# Nanobody design against a Bacteroidota RelE/ParE family toxin

The target is a type II toxin-antitoxin system RelE/ParE family toxin from Bacteroidota.

Target sequence: MDYIIEFADKAQFELFDGWSWYEMQQTGLGNRFEDEVYKKIEQVRKNPLFYMVVGKHRQANTEVFPYVIVFRIEKKRNVIWIASIFHTSRHPKRKNR

Starting nanobody, numbered sequentially along the chain: QVQLVESGGGLVQAGGSLRLSCAASGRTSSVDLYGWFRQAPGKEREIVGAINIKRGFTYYADSVRGRVTISRDYAQNTVYLQMNSLKPEDTAVYYCAATNNPRWPMFGQEDGYAYWGQGTQVTVSS

Co-folded model of the target and the binder:
């Protein structure tokens, strides 16, 4: 059964911040970033146990953009909860999330 | 244009359940995002949850997360809000809202929704 993807507040705003930053660098680049994030989320949905556990969450890296998707599996609700989407080098405390 | 009509509100005891319906009509094929909002007396309208129907992504406010579920009937152009373990604090007018693909933020901003229903009252007695 496919998991339902549910976004935390933080994750949706972080995705917007990333989109905005890339779009300011080059028209269309934000959309490419967004598509890469969504593609990774679909890979996570299909095989969430593939990704390494870090604390109470798991982490998946986007392929081209240097972003980490932090998520957890809520089995009782059949949900993958997307907790955060952050740039690997912009947040020096990202390992403690 | 998209028209939204909520139904299913009413009086329910605390701990009970209720399912609200939002029937959508008009140019519904262009809708990307449906949201449920509520407004309690003397308070500002707040999001309950939303579903992006193109991506299958969902969001729920912290105050209701785990107690509510948004679902869609693909054939009927109807979006549902299933509410369980209801509390007196859930008493409000509940609104269905829709838009054709608001950019960002994806779910939570009231002003990103173009179409609104007239609301249905939910009253939770203690």
């Amino acid at each position: 059964m496919d998991y339902i993807i549910e976004f935390a507040d933080k994750a949706q705003f972080e995705l917007f911040d990333g989109w905005s930053w890339y779009e300011m660098q080059q028209t269309g680049l934000g959309n490419r970033f967004e598509d890469e994030v969504y593609k990774k989320i679909e890979q996570v949905r299909k095989n969430p146990l593939f990704y390494m556990v870090v604390g109470k969450h798991r982490q998946a890296n986007t392929e081209v953009f240097p972003y980490v998707i932090v998520f957890r599996i809520e089995k009782k609700r059949n949900v993958i909860w997307i907790a955060s989407i952050f740039h690997t080098s912009r947040h020096p405390k990202r390992k403690n999330r | 244009q998209v028209q939204l009509v909520e139904s299913g509100g009413g009086l329910v005891q605390a701990g009970g359940s209720l399912r609200l319906s939002c029937a959508a009509s008009g140019r519904t094929s262009s809708v990307d995002l449906y949201g449920w909002f509520r407004q309690a007396p003397g308070k500002e309208r707040e999001i309950v949850g939303a579903i992006n129907i193109k991506r299958g992504f969902t969001y729920y406010a912290d105050s209701v997360r785990g107690r509510v579920t948004i679902s869609r009937d693909y054939a009927q152009n109807t979006v549902y809000l299933q509410m369980n373990s209801l509390k007196p604090e859930d008493t409000a007018v509940y609104y269905c809202a829709a838009t054709n693909n608001p950019r960002w933020p994806m779910f939570g901003q009231e002003d990103g929704y173009a179409y609104w229903g007239q609301g249905t009252q939910v009253t939770v007695s203690s």

All structures and changes in binding described here are computational predictions, and none is a measurement.

## CDR2 along the target's strand and neighboring helix

F57R makes the nanobody far less likely to bind, by the model. In the starting design, CDR2 residue Phe57 rests against the target's Ile5, Phe7, Tyr38 and Ile41, a hydrophobic patch spanning a strand and a helix. Arginine would bring a charge into these greasy surroundings, a plausible cost, although the variant has no reliable pose to inspect. The starting design remains the current lead.

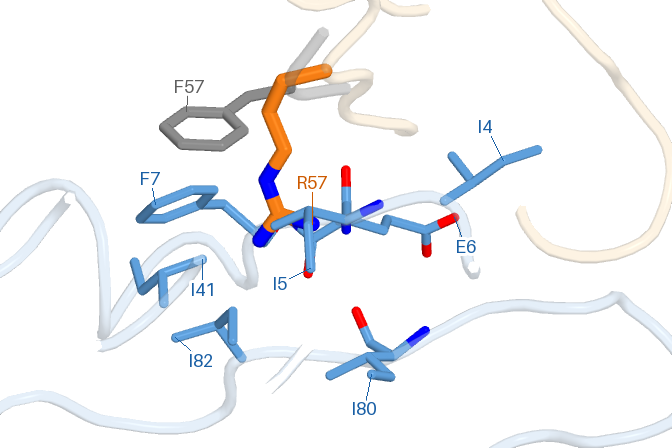
F57R laid onto the earlier design's pose, with the old side chain in gray, the new one in orange and target residues, including Ile5, Phe7 and Ile41, in blue. Here and below, any dashes link polar atoms that lie close in one sampled model; only those that persist from model to model count as bonds in the text.

F57T is expected to reduce affinity. The smaller threonine still meets target Ile5, Phe7 and Tyr38 but falls short of Ile41. The binder's Arg55 picks up a salt bridge to target Asp35, while its Trp104 comes away from target Leu15, Glu34 and Tyr38. Threonine probably covers too little of the patch, and Phe57 stays.

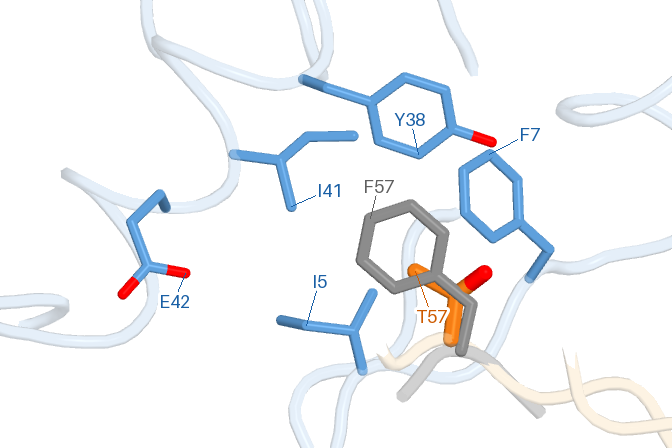
F57T beside target Ile5, Phe7, Tyr38 and Ile41.

With R55A, predicted affinity drops sharply. Arg55 of CDR2 lies against the target's Tyr38, whereas alanine makes no lasting contact with the target. Other contacts also disappear, including binder Trp104 with target Trp19 and binder Pro105 with target Phe13. A long arginine side chain can lie across an aromatic ring, and that support may help seat the nanobody, so the edit is dropped.

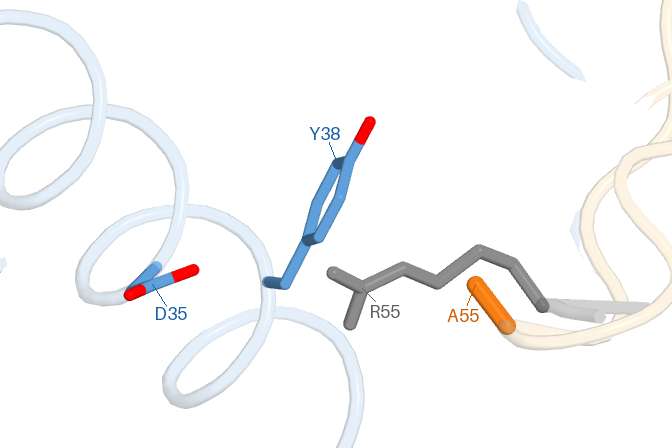
R55A near target Asp35 and Tyr38.

Y59I leaves the binder much less likely to bind, by the model. Tyr59 of CDR2 both leans on target Asp9 and hydrogen-bonds to it, and with isoleucine the complex cannot be placed with confidence. The edit removes a hydroxyl and swaps a flat ring for a branched chain, and this variant cannot tell which matters. The current lead keeps Tyr59.

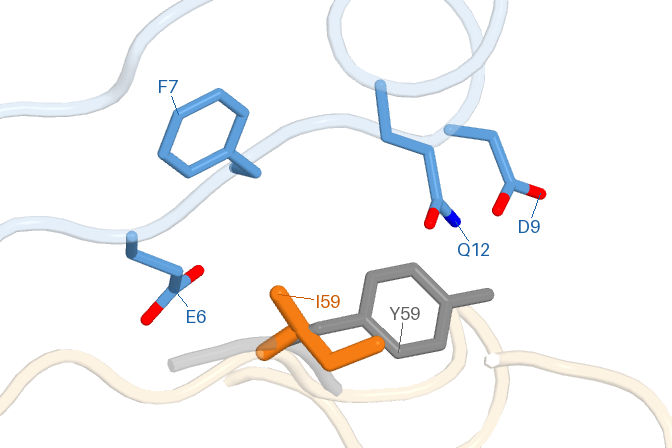
Y59I laid onto the earlier design's pose, near target Phe7, Asp9 and Gln12.

A fall in affinity is expected from T58D. The backbone of CDR2 residue Thr58 pairs with target Ile5 and Phe7, as neighboring strands do in a sheet, and its hydroxyl also bonds to the Ile5 backbone. Aspartate preserves the pairing and touches target Ile4, but loses the side-chain bond. Its negative charge may also sit poorly near target Glu6, and the edit is not kept.

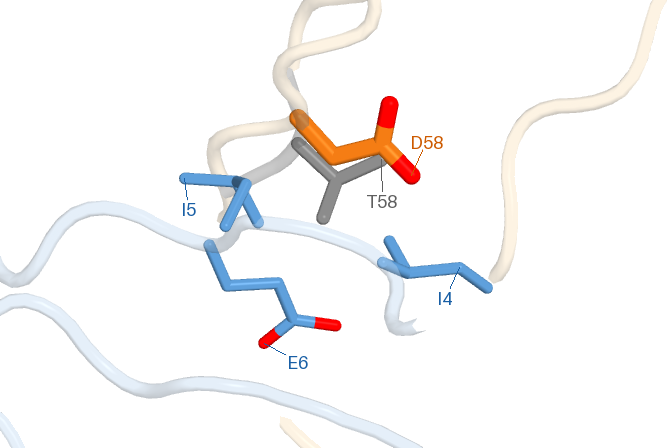
T58D alongside target Ile4, Ile5 and Glu6.

## The strand edge and the CDR3 contact surface

Together, T58I, P105S and G108T are expected to enhance affinity. In CDR2, Ile58 keeps the backbone pairing and exchanges threonine's side-chain hydrogen bond for nonpolar contact with target Ile4. In CDR3, Pro105 had rested on target Phe13, while Ser105 sits against Leu15, Phe16 and Trp19 and hydrogen-bonds to Glu34 through both backbone and side chain. Serine offers a hydroxyl and a backbone NH, both of which proline lacks. Gly108 only grazed target Gln12, and Thr108 now presses against it and forms a hydrogen bond.

The surrounding interface shifts too. Binder Gly56 joins the pairing with target Ile5 and binder Arg103 bonds to the backbone of target Asn31, while binder Arg65 loses its salt bridge to target Glu74. This variant cannot apportion the gain among its edits, and all three enter the current lead.

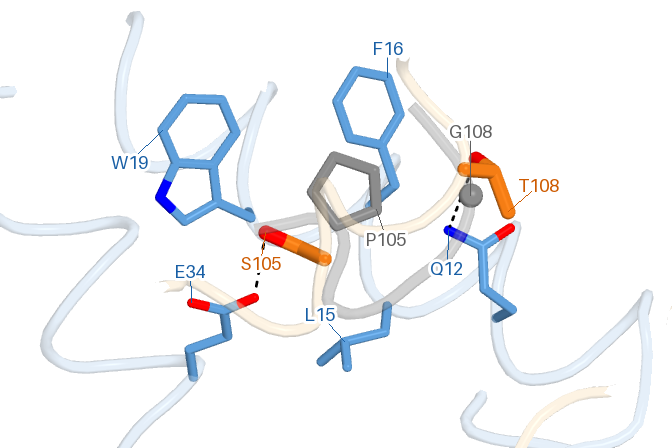
P105S and G108T near target Gln12, Leu15, Phe16, Trp19 and Glu34, with the old binder laid onto the new pose.

I58K leaves predicted affinity about where it is. Like isoleucine, lysine touches target Ile4 and keeps the backbone bonds to Ile5 and Phe7. Its long hydrocarbon stem can probably stand in for isoleucine, and the contrast with aspartate suggests that a positive charge is easier to accommodate here than a negative one. With nothing gained, Ile58 stays.

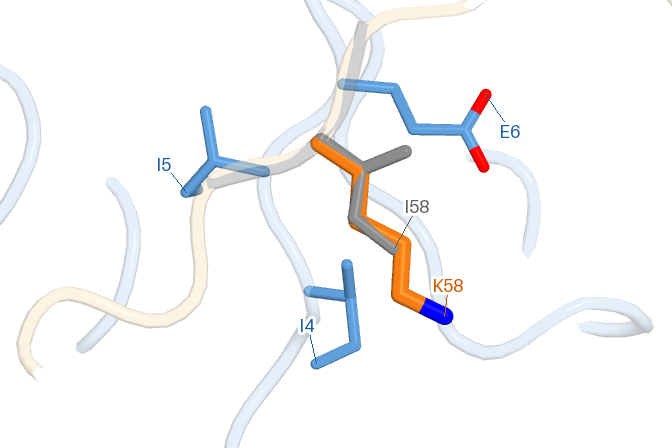
I58K alongside target Ile4, Ile5 and Glu6.

By the model, F57L is far less likely to bind than the current lead. Leucine holds on to target Ile5 and Phe7 on the strand but loses Tyr38 and Ile41 on the helix, and binder Trp104 loses its backbone hydrogen bond to Tyr38. Hydrophobicity alone appears insufficient, with the breadth of a ring needed to span strand and helix. Phe57 is retained.

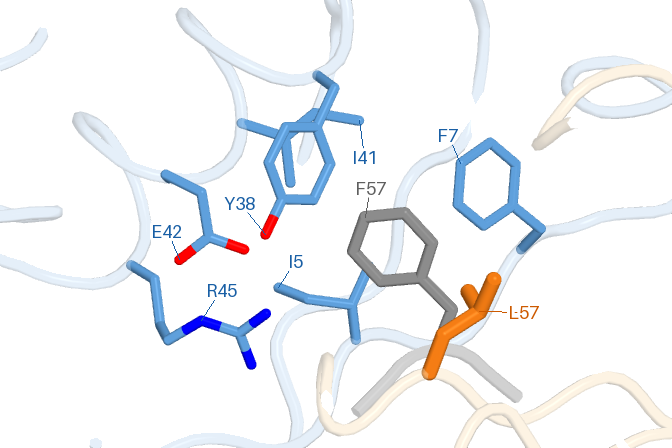
F57L among target Ile5, Phe7, Tyr38 and Ile41.

M106L raises the expected affinity. In the current lead, CDR3 residue Met106 touches target Trp19, and leucine reaches both Trp19 and Phe16. These aromatic residues lie about a turn apart on one helix, and a branched, less flexible side chain plausibly fits against the pair more snugly. Leu106 is carried forward.

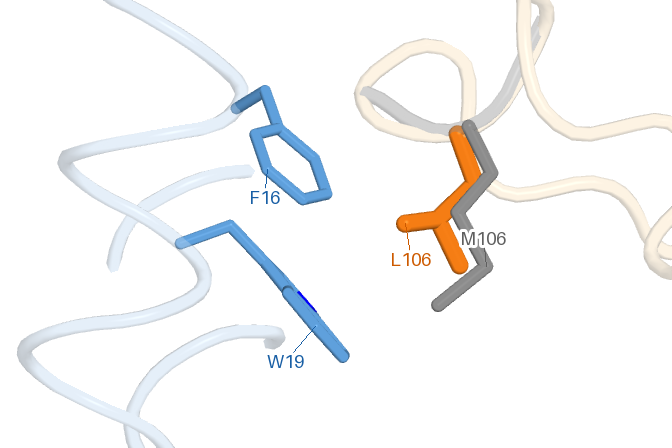
M106L against target Phe16 and Trp19.

For S105R, the model sees no real change in the likelihood of binding. Arginine keeps serine's contacts with target Leu15 and Trp19 and the backbone bond to Glu34. It also forms a salt bridge with Glu34, hydrogen-bonds to Asn31 and touches Phe16. However, the binder's neighboring Leu106 loses its hold on Phe16 and Trp19, so the gains and losses may cancel. The current lead keeps Ser105.

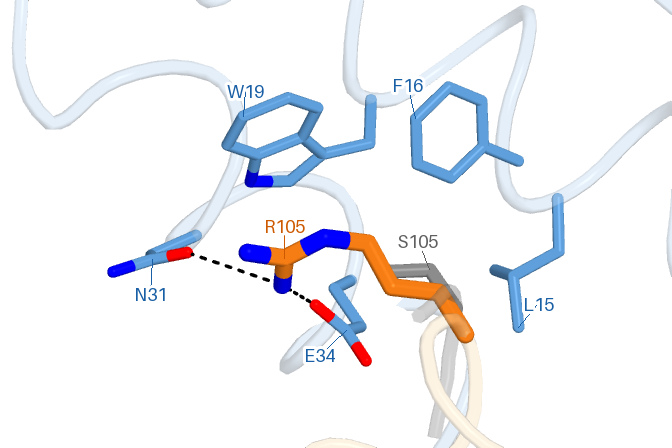
S105R among target Leu15, Phe16, Trp19, Asn31 and Glu34.

The combination of R103H, W104F and T108Q, all in CDR3, is expected to reduce affinity. Arg103 forms salt bridges with target Glu34 and Asp35 and bonds to the Asn31 backbone. Histidine stays against Asn31 and Glu34 but offers only a hydrogen bond to Glu34 in place of those links. Phe104 keeps tryptophan's contacts with target Phe7 and Tyr38 and adds Leu15, Glu34 and Val37, while a backbone bond switches from Tyr38 to Gln12. Gln108 rests on target Gln12 as threonine does.

Losing a positive charge beside acidic residues is a reasonable suspect, but the effects of the edits cannot be separated. None is kept.

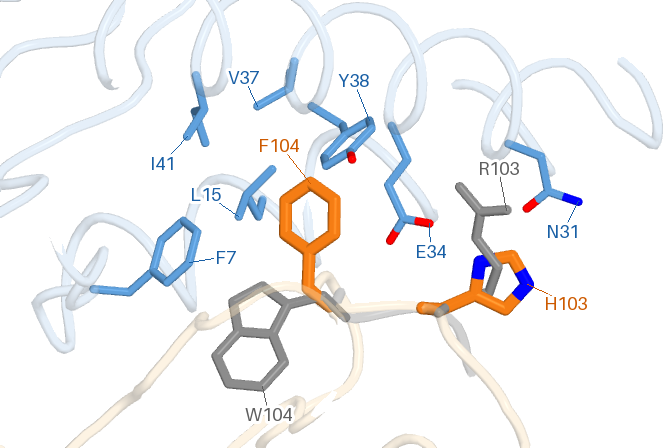
W104F and R103H near target Phe7, Leu15, Asn31, Glu34 and Tyr38.

## CDR2 backbone pairing and its flanking residues

G56W is expected to reduce affinity greatly. Gly56 in CDR2 contributes a backbone bond to target Ile5, which tryptophan preserves while adding contact with Ile4 and Arg45. Its neighbors suffer: binder Phe57 comes off target Tyr38 and Ile41, and binder Arg55 loses a backbone bond to Arg45. The bulky ring seems to pry the loop away from the helix, so Gly56 stays.

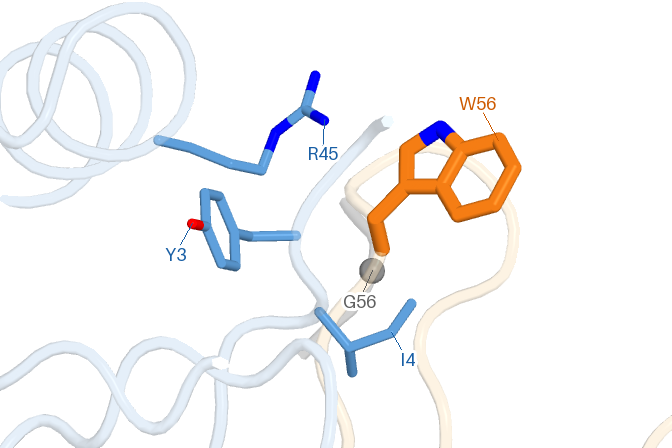
G56W near target Tyr3, Ile4 and Arg45.

Restoring the original residue with I58T makes binding less likely, by the model. Threonine regains its hydrogen bond to the backbone of target Ile5 and keeps the strand pairing, but gives up contact with Ile4. This isolates one of the edits adopted together earlier and supports isoleucine in its own right. Hydrocarbon contact with Ile4, which lysine also supplies, seems worth more than the hydroxyl's bond. Ile58 remains in the current lead.

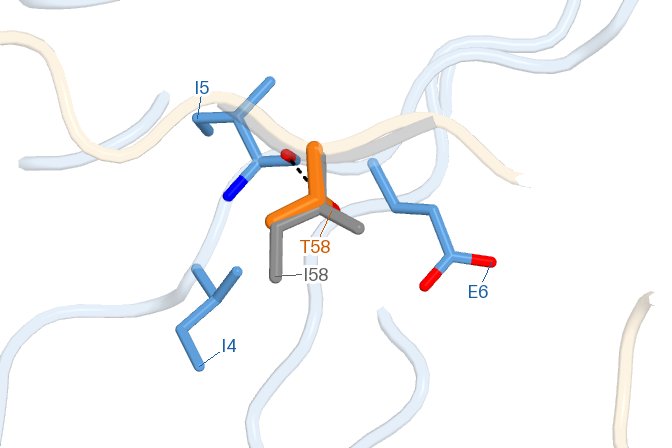
I58T alongside target Ile4, Ile5 and Glu6.

A variant carrying F57T, Y59F and R103P is far less likely to bind, by the model. No dependable pose emerges, so only the old contacts can be read. The edits alter the binder's ring on the Ile5, Phe7, Tyr38 and Ile41 patch, its hydroxyl bonded to target Asp9, and its charge paired with target Glu34 and Asp35. F57T was already unfavorable alone in the starting design, and proline could constrain CDR3, but the loss cannot be assigned to any one edit. The set is discarded.

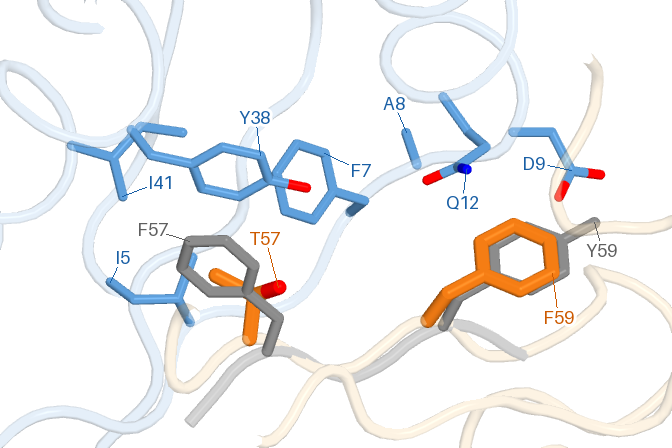
F57T and Y59F near target Ile5, Phe7, Asp9, Gln12, Tyr38 and Ile41.

On its own, Y59F is expected to leave affinity essentially unchanged. Phenylalanine cannot hydrogen-bond to target Asp9, but it still lies against Asp9 and Gln12 and adds Phe7 and Ala8. Taken with the isoleucine result, this suggests that the ring matters more than the hydroxyl. It also points toward F57T or R103P in the preceding variant. The current lead continues with Tyr59.

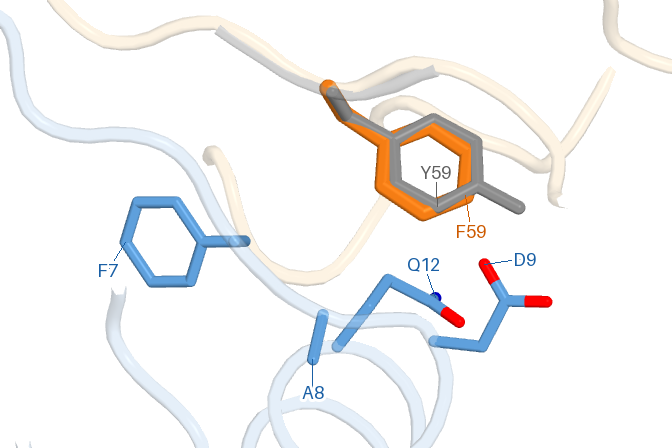
Y59F against target Phe7, Ala8, Asp9 and Gln12.

## The margins of CDR3

With P102D, the binder becomes more likely to bind, by the model. Pro102 has no persistent contact with the target, and aspartate only brushes target Tyr38. Binder Arg103 also stops resting against target Glu34, though their salt bridge survives. The contacts do not explain the gain, which might come from replacing a rigid proline in the loop. Asp102 joins the current lead.

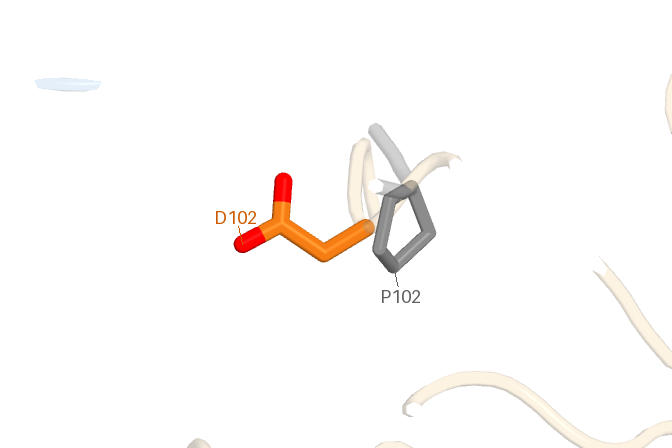
P102D, with no target residue close enough to be drawn.

An increase in affinity is expected from F107A. Phe107 lies against target Gln12, which alanine scarcely reaches. Binder Trp104 now settles against Gln12, and the framework's Arg65 gains a hydrogen bond to the backbone of target Phe7. The large ring may have added little beside a polar residue while keeping Trp104 from a closer fit. Ala107 is carried forward.

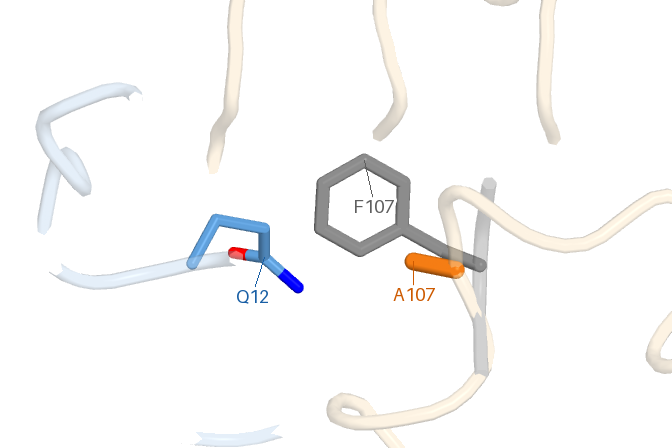
F107A next to target Gln12.

## CDR2 around target Tyr38

R55N lowers the predicted affinity. Asparagine maintains the backbone hydrogen bond to target Arg45 but no longer reaches Tyr38. Binder Arg103 moves against Tyr38 instead, while binder Gly56 and Arg65 lose their bonds to the backbone of target Ile5 and Phe7, respectively. As with alanine, a shorter side chain gives up the aromatic contact and seems to unsettle other parts of the interface. Arg55 stays.

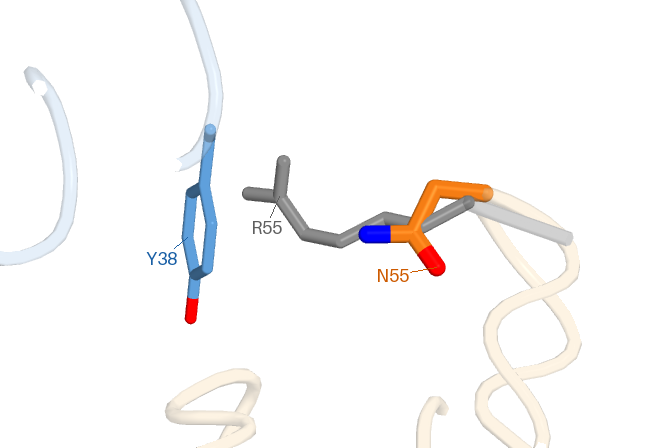
R55N next to target Tyr38.

F57Y is about as likely to bind as the current lead, by the model. Tyrosine touches the same target residues as phenylalanine, namely Ile5, Phe7, Tyr38 and Ile41, and its hydroxyl gains no hydrogen bond. That fits a need for an aromatic ring here, which arginine, threonine and leucine all lack. Phe57 is retained.

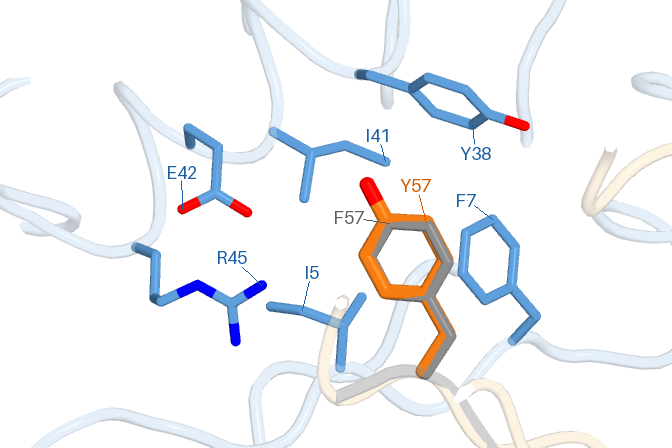
F57Y among target Ile5, Phe7, Tyr38 and Ile41.

## The whole interface

The best design overall carries T58I, P102D, P105S, M106L, F107A and G108T. By the model it is far more likely to bind than the starting nanobody, and its interface is predicted with confidence.

Final sequence: QVQLVESGGGLVQAGGSLRLSCAASGRTSSVDLYGWFRQAPGKEREIVGAINIKRGFIYYADSVRGRVTISRDYAQNTVYLQMNSLKPEDTAVYYCAATNNDRWSLATQEDGYAYWGQGTQVTVSS

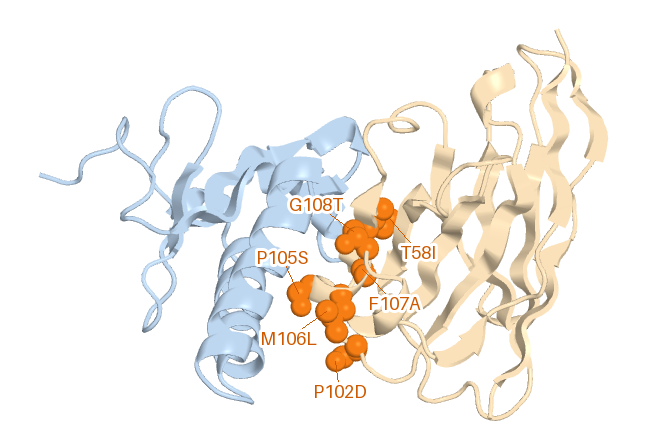
The whole final complex, with the target in pale blue, the binder in pale orange and the side chains that differ from the start as orange spheres.

Along the target's strand, the predictions favor a CDR2 that pairs its backbone with Ile5 and Phe7 and sets an aromatic ring, phenylalanine or tyrosine, at binder position 57 to reach across to Tyr38 and Ile41. Around that ring, they favor arginine at 55 against target Tyr38, glycine at 56, isoleucine or lysine at 58 against target Ile4, and another aromatic ring at 59 beside target Asp9 and Gln12. The framework's Arg65 adds a salt bridge to target Glu6, although no edit tests it.

On the target's helices, the favored CDR3 places leucine at 106 against Phe16 and Trp19, with serine or arginine at 105 bonding to Glu34. Alanine is preferred to phenylalanine at 107, and aspartate to proline at 102. Binder Arg103 pairs with target Glu34 and Asp35, Trp104 lies against Phe7, Gln12 and Tyr38, and Thr108 touches Gln12 and Phe13, but these positions are edited only in combinations, so their individual worth is less certain.

The predictions argue against short side chains at binder position 55, bulk at 56, non-aromatic residues at 57 or 59, and aspartate or threonine at 58. They also give no advantage to a larger side chain whose new contacts come at the expense of its neighbors' fit.